# Shaping a nanobody against an anti-sigma factor antagonist

The target, an anti-sigma factor antagonist from the FCB group: MEIKEHKEGNIIILEPNGRLDTNTSDEFEAKLVGLTDEEELRLVIDLIHVDYISSAGLRVLLMAAKKLKIMNGSIVLCSMSNHIKEVFDIAGFTPIFSIEHSRDKAIESLR

The starting nanobody: DVQLVESGGGLVQPGGSLRLSCAASESDFKYRSMAWYRQGPGEQRELVAVIFRKGRTVYADSVKGRFTISRDNAKNMVYLLMSNLRPEDTAVYYCNRGFNGPWGQGTQVTVSS

Predicted starting complex, target first:
Amino acid sequence: MEIKEHKEGNIIILEPNGRLDTNTSDEFEAKLVGLTDEEELRLVIDLIHVDYISSAGLRVLLMAAKKLKIMNGSIVLCSMSNHIKEVFDIAGFTPIFSIEHSRDKAIESLR
Amino acid sequence: DVQLVESGGGLVQPGGSLRLSCAASESDFKYRSMAWYRQGPGEQRELVAVIFRKGRTVYADSVKGRFTISRDNAKNMVYLLMSNLRPEDTAVYYCNRGFNGPWGQGTQVTVSS
């Protein structure tokens, strides 16, 4: 999967494209681990181009949020389609994550 | 395959101390953050401590002030010095560099009077 990366001050914005599923979640996790190795701990995950998230993808995001919290970092999700929001709601994950409507709001929430 | 081998666990009384060791087989060890996790009976695995590649450390609130994570880059080793152990520290302890495994066998720590 293609993952566009942008830095805004001390915030890293990741924009994965396509599906976050069993076939792509290891690559996405490896990207997140690499960022934490560099102590880039303030992350925005822009889901504007994500059309599917599996249980494997949700688990990567959940584990990243838990680890970042202990490392005194943050992860904010944004730009979810209604379909993706429904997946989070059904899984019971919506109250666990910081979720904003847009990339700009996600960045603002970390400032 | 990444190979991480945990050791140093055992049976200890409350208030006691143990030092856990994690041997890594990769030459790139010095470029990685490393972490200790633990899993108690019937519990989910939880993050205990992280040491970043440059040496900064962070701890879960439940172990702050009692546990110390350290690393020896020349030997590709990560350590967890556990002091003032409590029964609730009873768990299998794992080292890892990722979020989600792969996991080794771990090392059992049992704190019991």

The target's site combines helical residues (Leu32, Val33, Thr36, Asp37, Glu38, Ala64, Lys67, Ile70, Met71) with loop residues (Glu39, Leu41, Asn72), placing an acidic stretch beside hydrophobic surface. Numbering is sequential along each chain, without antibody conventions. Every structure and binding effect here comes from a model's predictions, not from measurement.

## Round 1: tyrosine 59 to proline

Problem: How does proline fare at this CDR2 position?

Solution: The calculation disfavors it. Tyr59 only grazes the target's Ile70, and proline makes no lasting contact. So small a loss explains little; proline may strain the backbone.

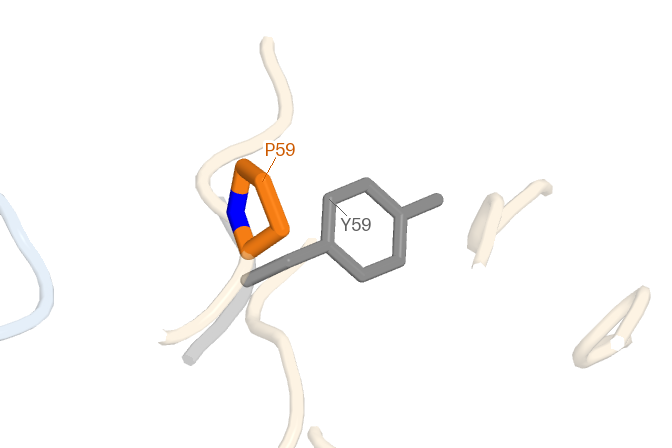
Tyrosine 59 to proline, with old side chains gray, new ones orange and target residues blue, though none is near enough to appear here. Each close-up shows one of several predicted models, with close polar atoms joined by dashes; a bond that most other predictions lack is treated as absent in the text.

## Round 2: phenylalanine 52 to leucine, tyrosine 59 to methionine

Problem: What follows from replacing these CDR2 aromatics?

Solution: The pair is disfavored. Phe52 rests against the target's Glu39, Leu41 and Met71; the smaller leucine misses Leu41. Met59 still grazes Ile70, while the binder's Val50 loses Met71. Thinner hydrophobic packing may be responsible.

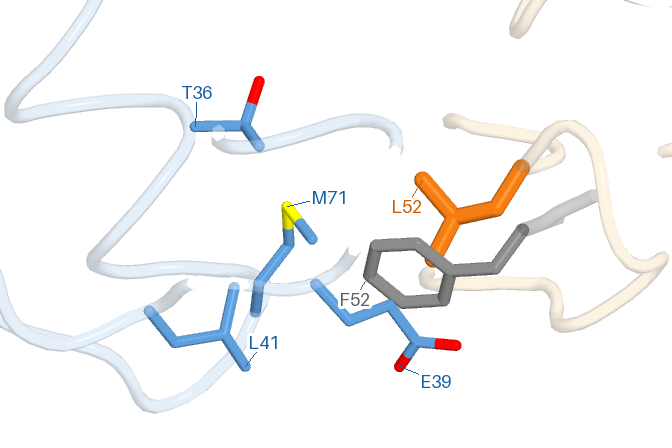
Phenylalanine 52 to leucine, beside target Glu39, Leu41 and Met71.

## Round 3: tyrosine 31 to lysine, valine 58 to alanine, arginine 97 to histidine

Problem: What happens with a change in each CDR?

Solution: The calculation favors the trio, which becomes the current lead. Lys31, like tyrosine, skims the target's Asp37. Ala58 keeps Met71 but gives up Ile70, and position 97 trades a light touch on Lys67 for one on Asp37. These contacts do not explain the gain.

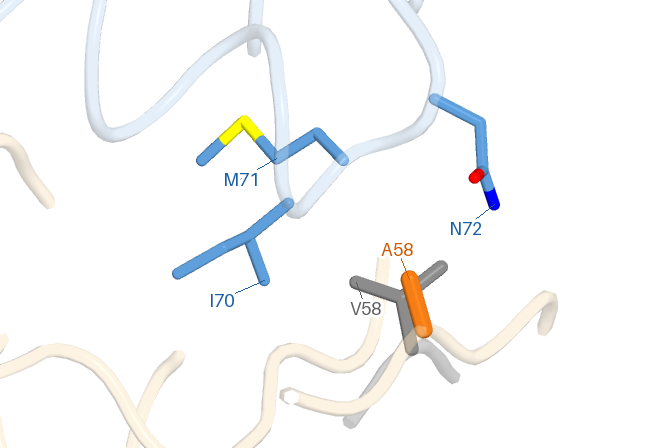
Valine 58 to alanine, near target Ile70, Met71 and Asn72.

## Round 4: glycine 98 to proline

Problem: Does a rigid ring suit this spot in CDR3?

Solution: Proline is favored and joins the lead. Glycine only brushes the target's Val33 and Lys67; proline nestles against Thr36 and Met71, and its backbone hydrogen-bonds to Lys67. The binder's His97 also settles onto Val33 and Thr36. The ring probably fills space while steadying the loop.

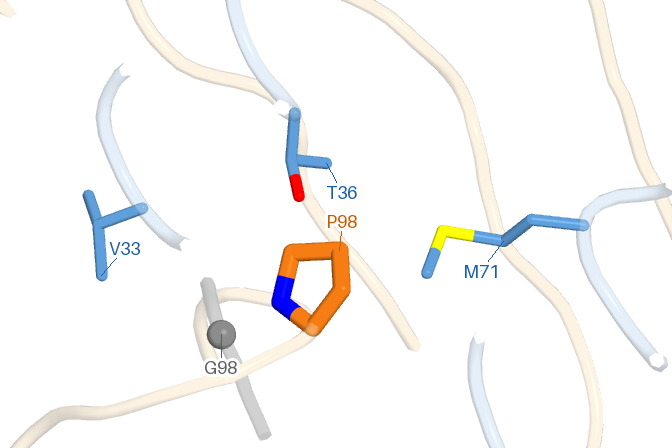
Glycine 98 to proline, with target Val33, Thr36 and Met71.

## Round 5: glycine 101 to lysine

Problem: What does a positive charge do here in CDR3?

Solution: The calculation is indifferent, so glycine stays. Lysine adds salt bridges to the target's Asp26 and Glu29 where glycine had no steady contact. However, the binder's Pro98 loses its hold on Lys67 and Met71, perhaps cancelling the benefit.

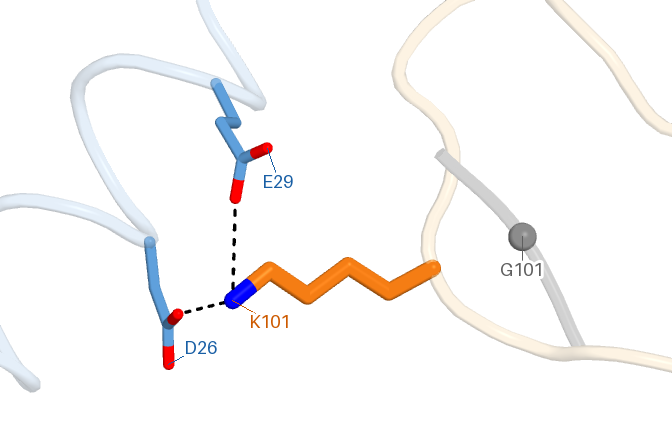
Lysine replacing glycine 101, near target Asp26 and Glu29.

## Round 6: arginine 32 to histidine, methionine 34 to arginine, arginine 53 to serine

Problem: How does rearranging charge across CDR1 and CDR2 play out?

Solution: It comes out about even, leaving the lead unchanged. His32 replaces a salt bridge to the target's Asp37 with a hydrogen bond and packing. Ser53 retains the bond to Asp37's backbone but drops the Glu38 salt bridge. Position 34 stays out of contact. Those bridges appear replaceable in this combination.

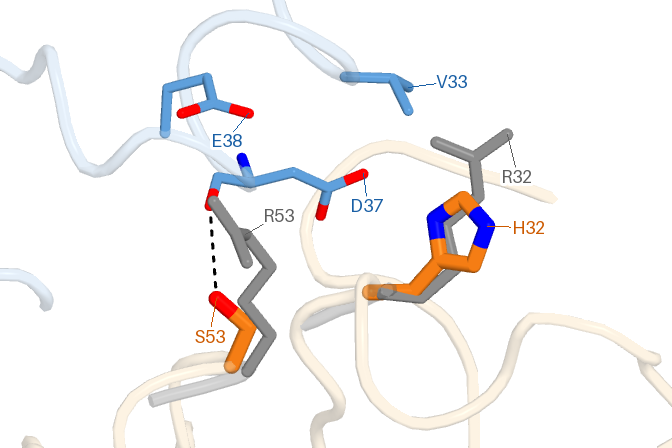
Arginine 53 to serine and arginine 32 to histidine, by target Asp37 and Glu38.

## Round 7: arginine 32 to tyrosine, phenylalanine 52 to arginine, arginine 53 to histidine

Problem: And this set, in the same loops?

Solution: It is strongly disfavored, and the model cannot place the binder reliably. The arginines that pair with the target's Asp37 and Glu38 are gone, and a charge replaces the ring covering Leu41 and Met71. Since round 6 tolerates losing both arginines, Arg52 is a suspect, though unproven.

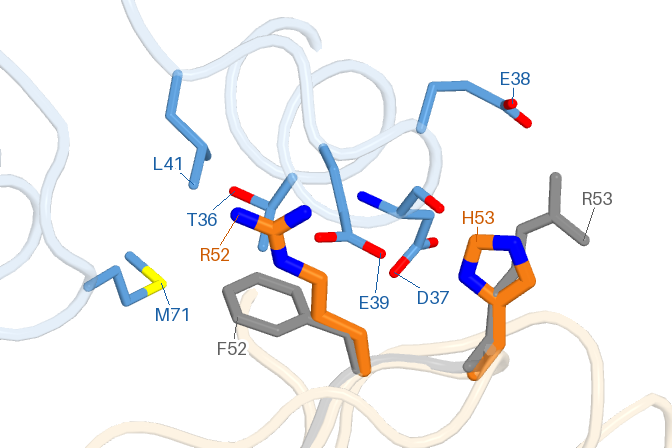
Phenylalanine 52 to arginine and arginine 53 to histidine, overlaid on the earlier pose near target Asp37, Glu38, Leu41 and Met71.

## Round 8: lysine 31 to tyrosine, histidine 97 to arginine, proline 98 to glycine

Problem: What if these CDR1 and CDR3 positions return to their starting residues?

Solution: The calculation heavily disfavors the reversal. Tyr31 still skims the target's Asp37, but Arg97 lacks histidine's hydrogen bond to it and snug fit against Val33 and Thr36. Gly98 keeps the Lys67 bond without covering Thr36 or Met71. This supports His97 and Pro98 as a useful pair.

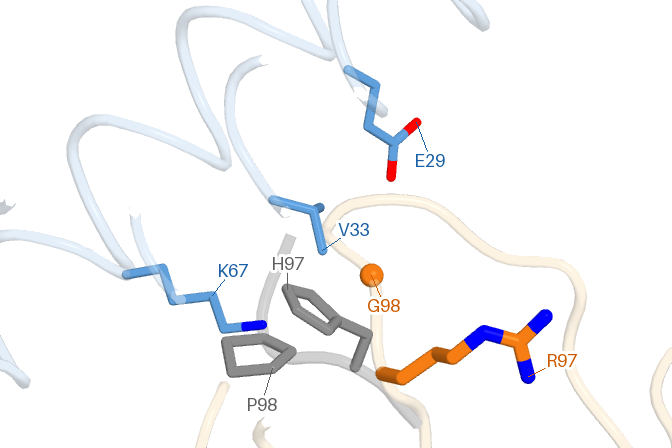
Proline 98 to glycine and histidine 97 to arginine, with the old binder overlaid on the new pose near target Glu29, Val33 and Lys67.

## Round 9: alanine 58 to phenylalanine

Problem: How does a larger side chain do here in CDR2?

Solution: Phenylalanine is sharply disfavored, with no trustworthy binding arrangement. Alanine already touches the target's Met71, so the ring probably lacks room.

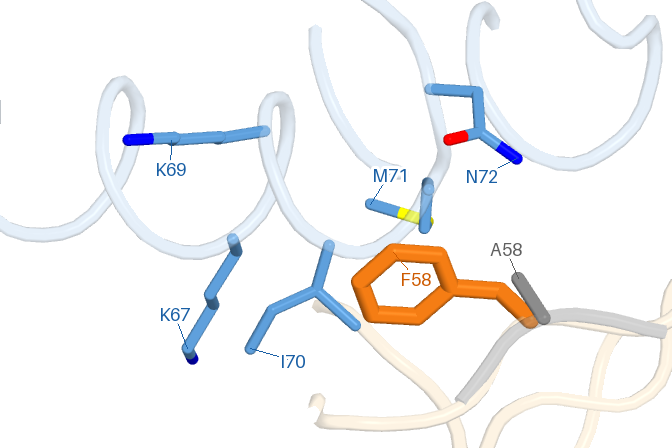
Alanine 58 to phenylalanine, superimposed on the earlier pose beside target Ile70, Met71 and Asn72.

## Round 10: serine 33 to alanine, asparagine 100 to glycine

Problem: What comes of trimming polar groups from CDR1 and CDR3?

Solution: Favored by the calculation, both changes enter the lead. Ala33 loses serine's side-chain hydrogen bond to the target's Asp37 but keeps the backbone one. Gly100 gives up a faint touch on Val33, and the binder's Arg56 now lies against Glu39. Fewer polar groups to strip of water might help; the contacts alone leave the gain unexplained.

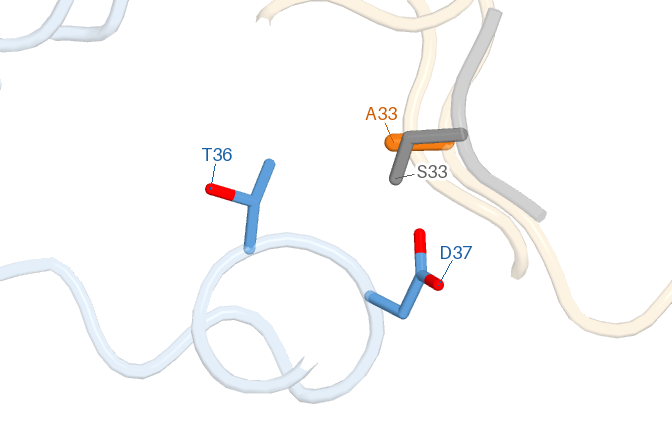
Serine 33 to alanine, next to target Thr36 and Asp37.

## Round 11: arginine 56 to glutamine, phenylalanine 99 to tyrosine

Problem: How do these CDR2 and CDR3 substitutions compare with the lead?

Solution: They are disfavored. Gln56 forfeits arginine's salt bridge to the target's Glu39 and hydrogen bond to Met71's backbone. Tyr99 keeps phenylalanine's seat against Leu32, Ala64 and Lys67, exchanging Met71 for Val33. Either the lost charge or the added hydroxyl could be costly.

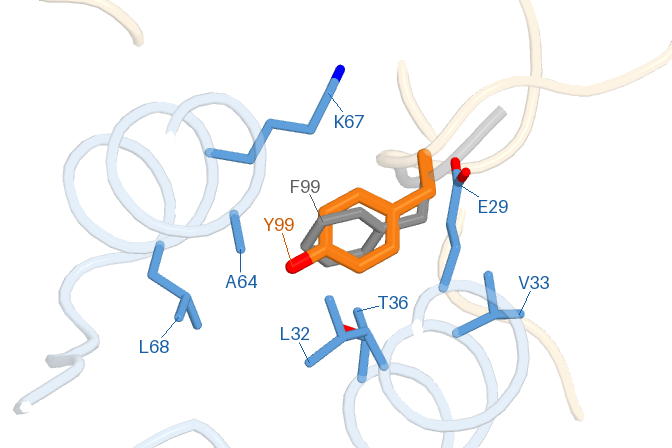
Phenylalanine 99 to tyrosine, among target Leu32, Val33, Ala64 and Lys67.

## Round 12: tyrosine 59 to phenylalanine

Problem: Does this CDR2 hydroxyl matter?

Solution: The calculation shows no real preference, and tyrosine remains. Both rings only graze the target's Ile70, suggesting the hydroxyl contributes little.

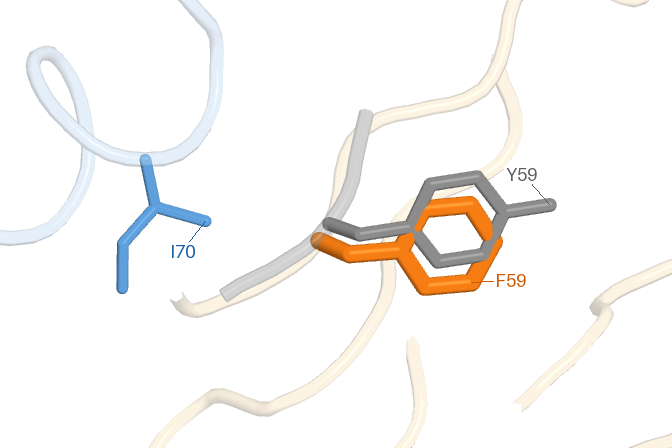
Tyrosine 59 to phenylalanine, near target Ile70.

## Round 13: valine 50 to leucine, tyrosine 59 to phenylalanine

Problem: What if leucine accompanies that swap in CDR2?

Solution: This combination is disfavored. Phe59 alone is neutral, which implicates Leu50. Like valine, it meets the target's Met71, but the binder's Ala58 shifts from Met71 to Ile70. The extra length may displace its neighbors.

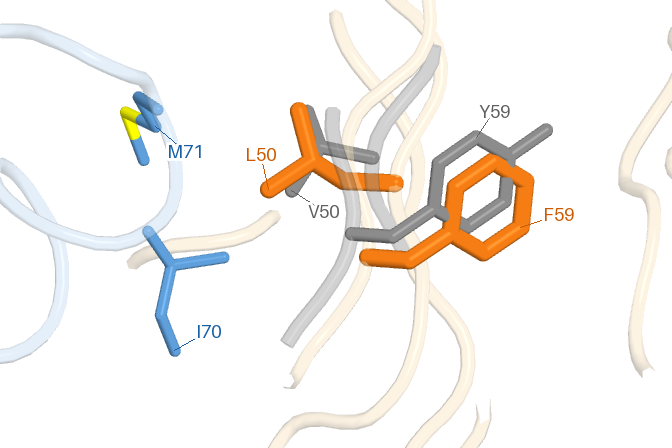
Valine 50 to leucine and tyrosine 59 to phenylalanine, by target Ile70 and Met71.

## Round 14: alanine 58 to leucine, phenylalanine 99 to methionine

Problem: How do aliphatic replacements fare in CDR2 and CDR3?

Solution: The calculation disfavors them by a wide margin. Leu58 still touches the target's Met71, but the binder's Val50 and Arg56 lose it. Met99 leaves Leu32 and Met71 for Val33, Thr36 and Met63. Crowding at 58 and loss of the flat ring may both contribute.

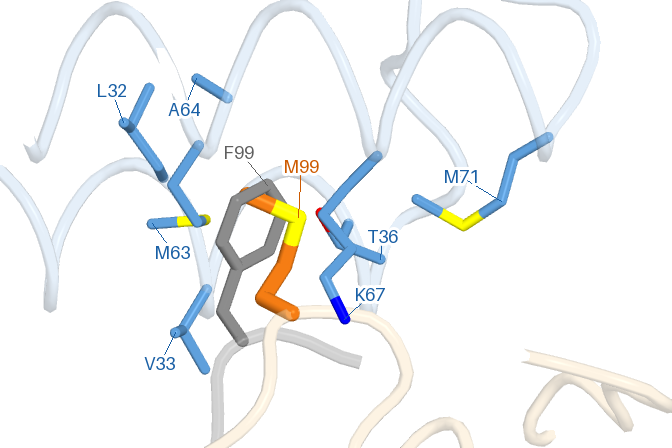
Phenylalanine 99 to methionine, amid target Leu32, Val33, Met63 and Met71.

## Round 15: valine 50 to proline, phenylalanine 99 to asparagine

Problem: What about proline in CDR2 with an amide in CDR3?

Solution: The pair is strongly disfavored, and its placement is uncertain. Both original residues contact the target's Met71. Proline may distort the strand, while asparagine is a poor chemical match for Leu32 and Ala64.

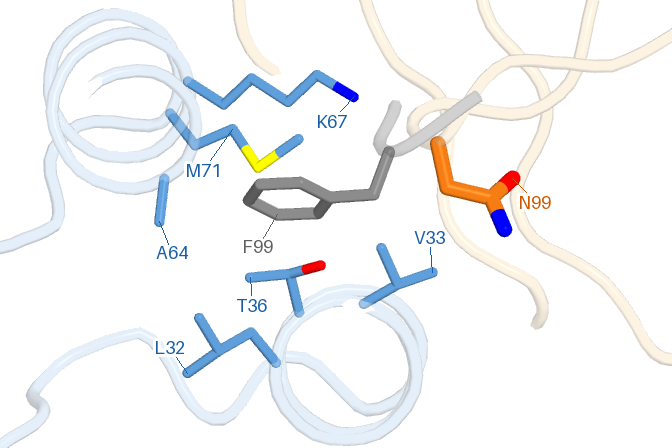
Phenylalanine 99 to asparagine, with target Leu32, Ala64, Lys67 and Met71.

## Round 16: alanine 33 to arginine, histidine 97 to proline, phenylalanine 99 to glycine

Problem: How does this reworking of CDR1 and CDR3 fare?

Solution: Heavily disfavored, it yields no dependable complex. It removes His97's side-chain reach to the target's Asp37 and Phe99's hydrophobic ring, while arginine may crowd the space where Ala33 meets Asp37. Their shares cannot be separated.

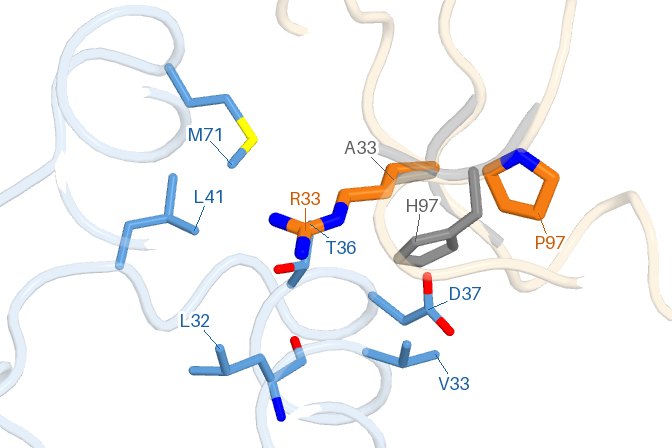
Alanine 33 to arginine and histidine 97 to proline, overlaid on the earlier pose near target Val33, Thr36 and Asp37.

## What the target wants

The best design is the lead from round 10: DVQLVESGGGLVQPGGSLRLSCAASESDFKKRAMAWYRQGPGEQRELVAVIFRKGRTAYADSVKGRFTISRDNAKNMVYLLMSNLRPEDTAVYYCNHPFGGPWGQGTQVTVSS

It carries Lys31, Ala33, Ala58, His97, Pro98 and Gly100. The calculation favors it greatly over the start and models its interface confidently.

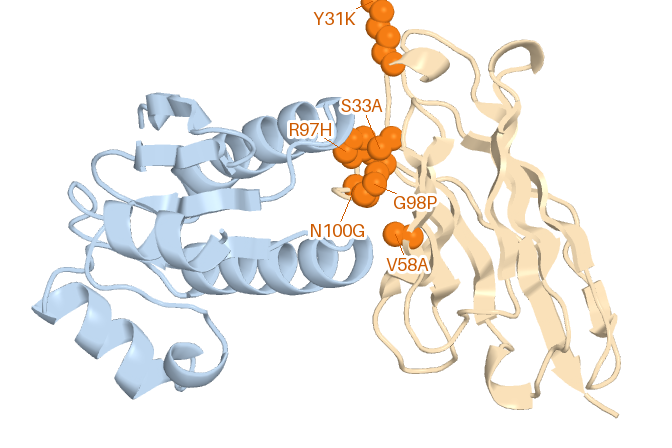
The final complex, with the target pale blue, the binder pale orange and changed side chains as orange spheres.

The predictions favor a close hydrophobic fit around the target's Met71, supplied by the binder's compact Val50, aromatic Phe52, small Ala58 and rigid Pro98. Phe99 extends that surface to Leu32, Ala64 and Lys67, while framework Leu47 covers Lys67 and Ile70.

Along the target's acidic stretch, the preferred binder meets Asp37 with His97 and the backbone of Ala33, and Glu39 with Arg56. Arg53 pairs with Glu38 but appears more replaceable.

The predictions argue against bulk at binder positions 50 and 58 and proline at 59. Every variant replacing Phe52 or Phe99 is also disfavored, though always alongside other changes. Extra salt bridges bring no predicted gain when central packing loosens with them.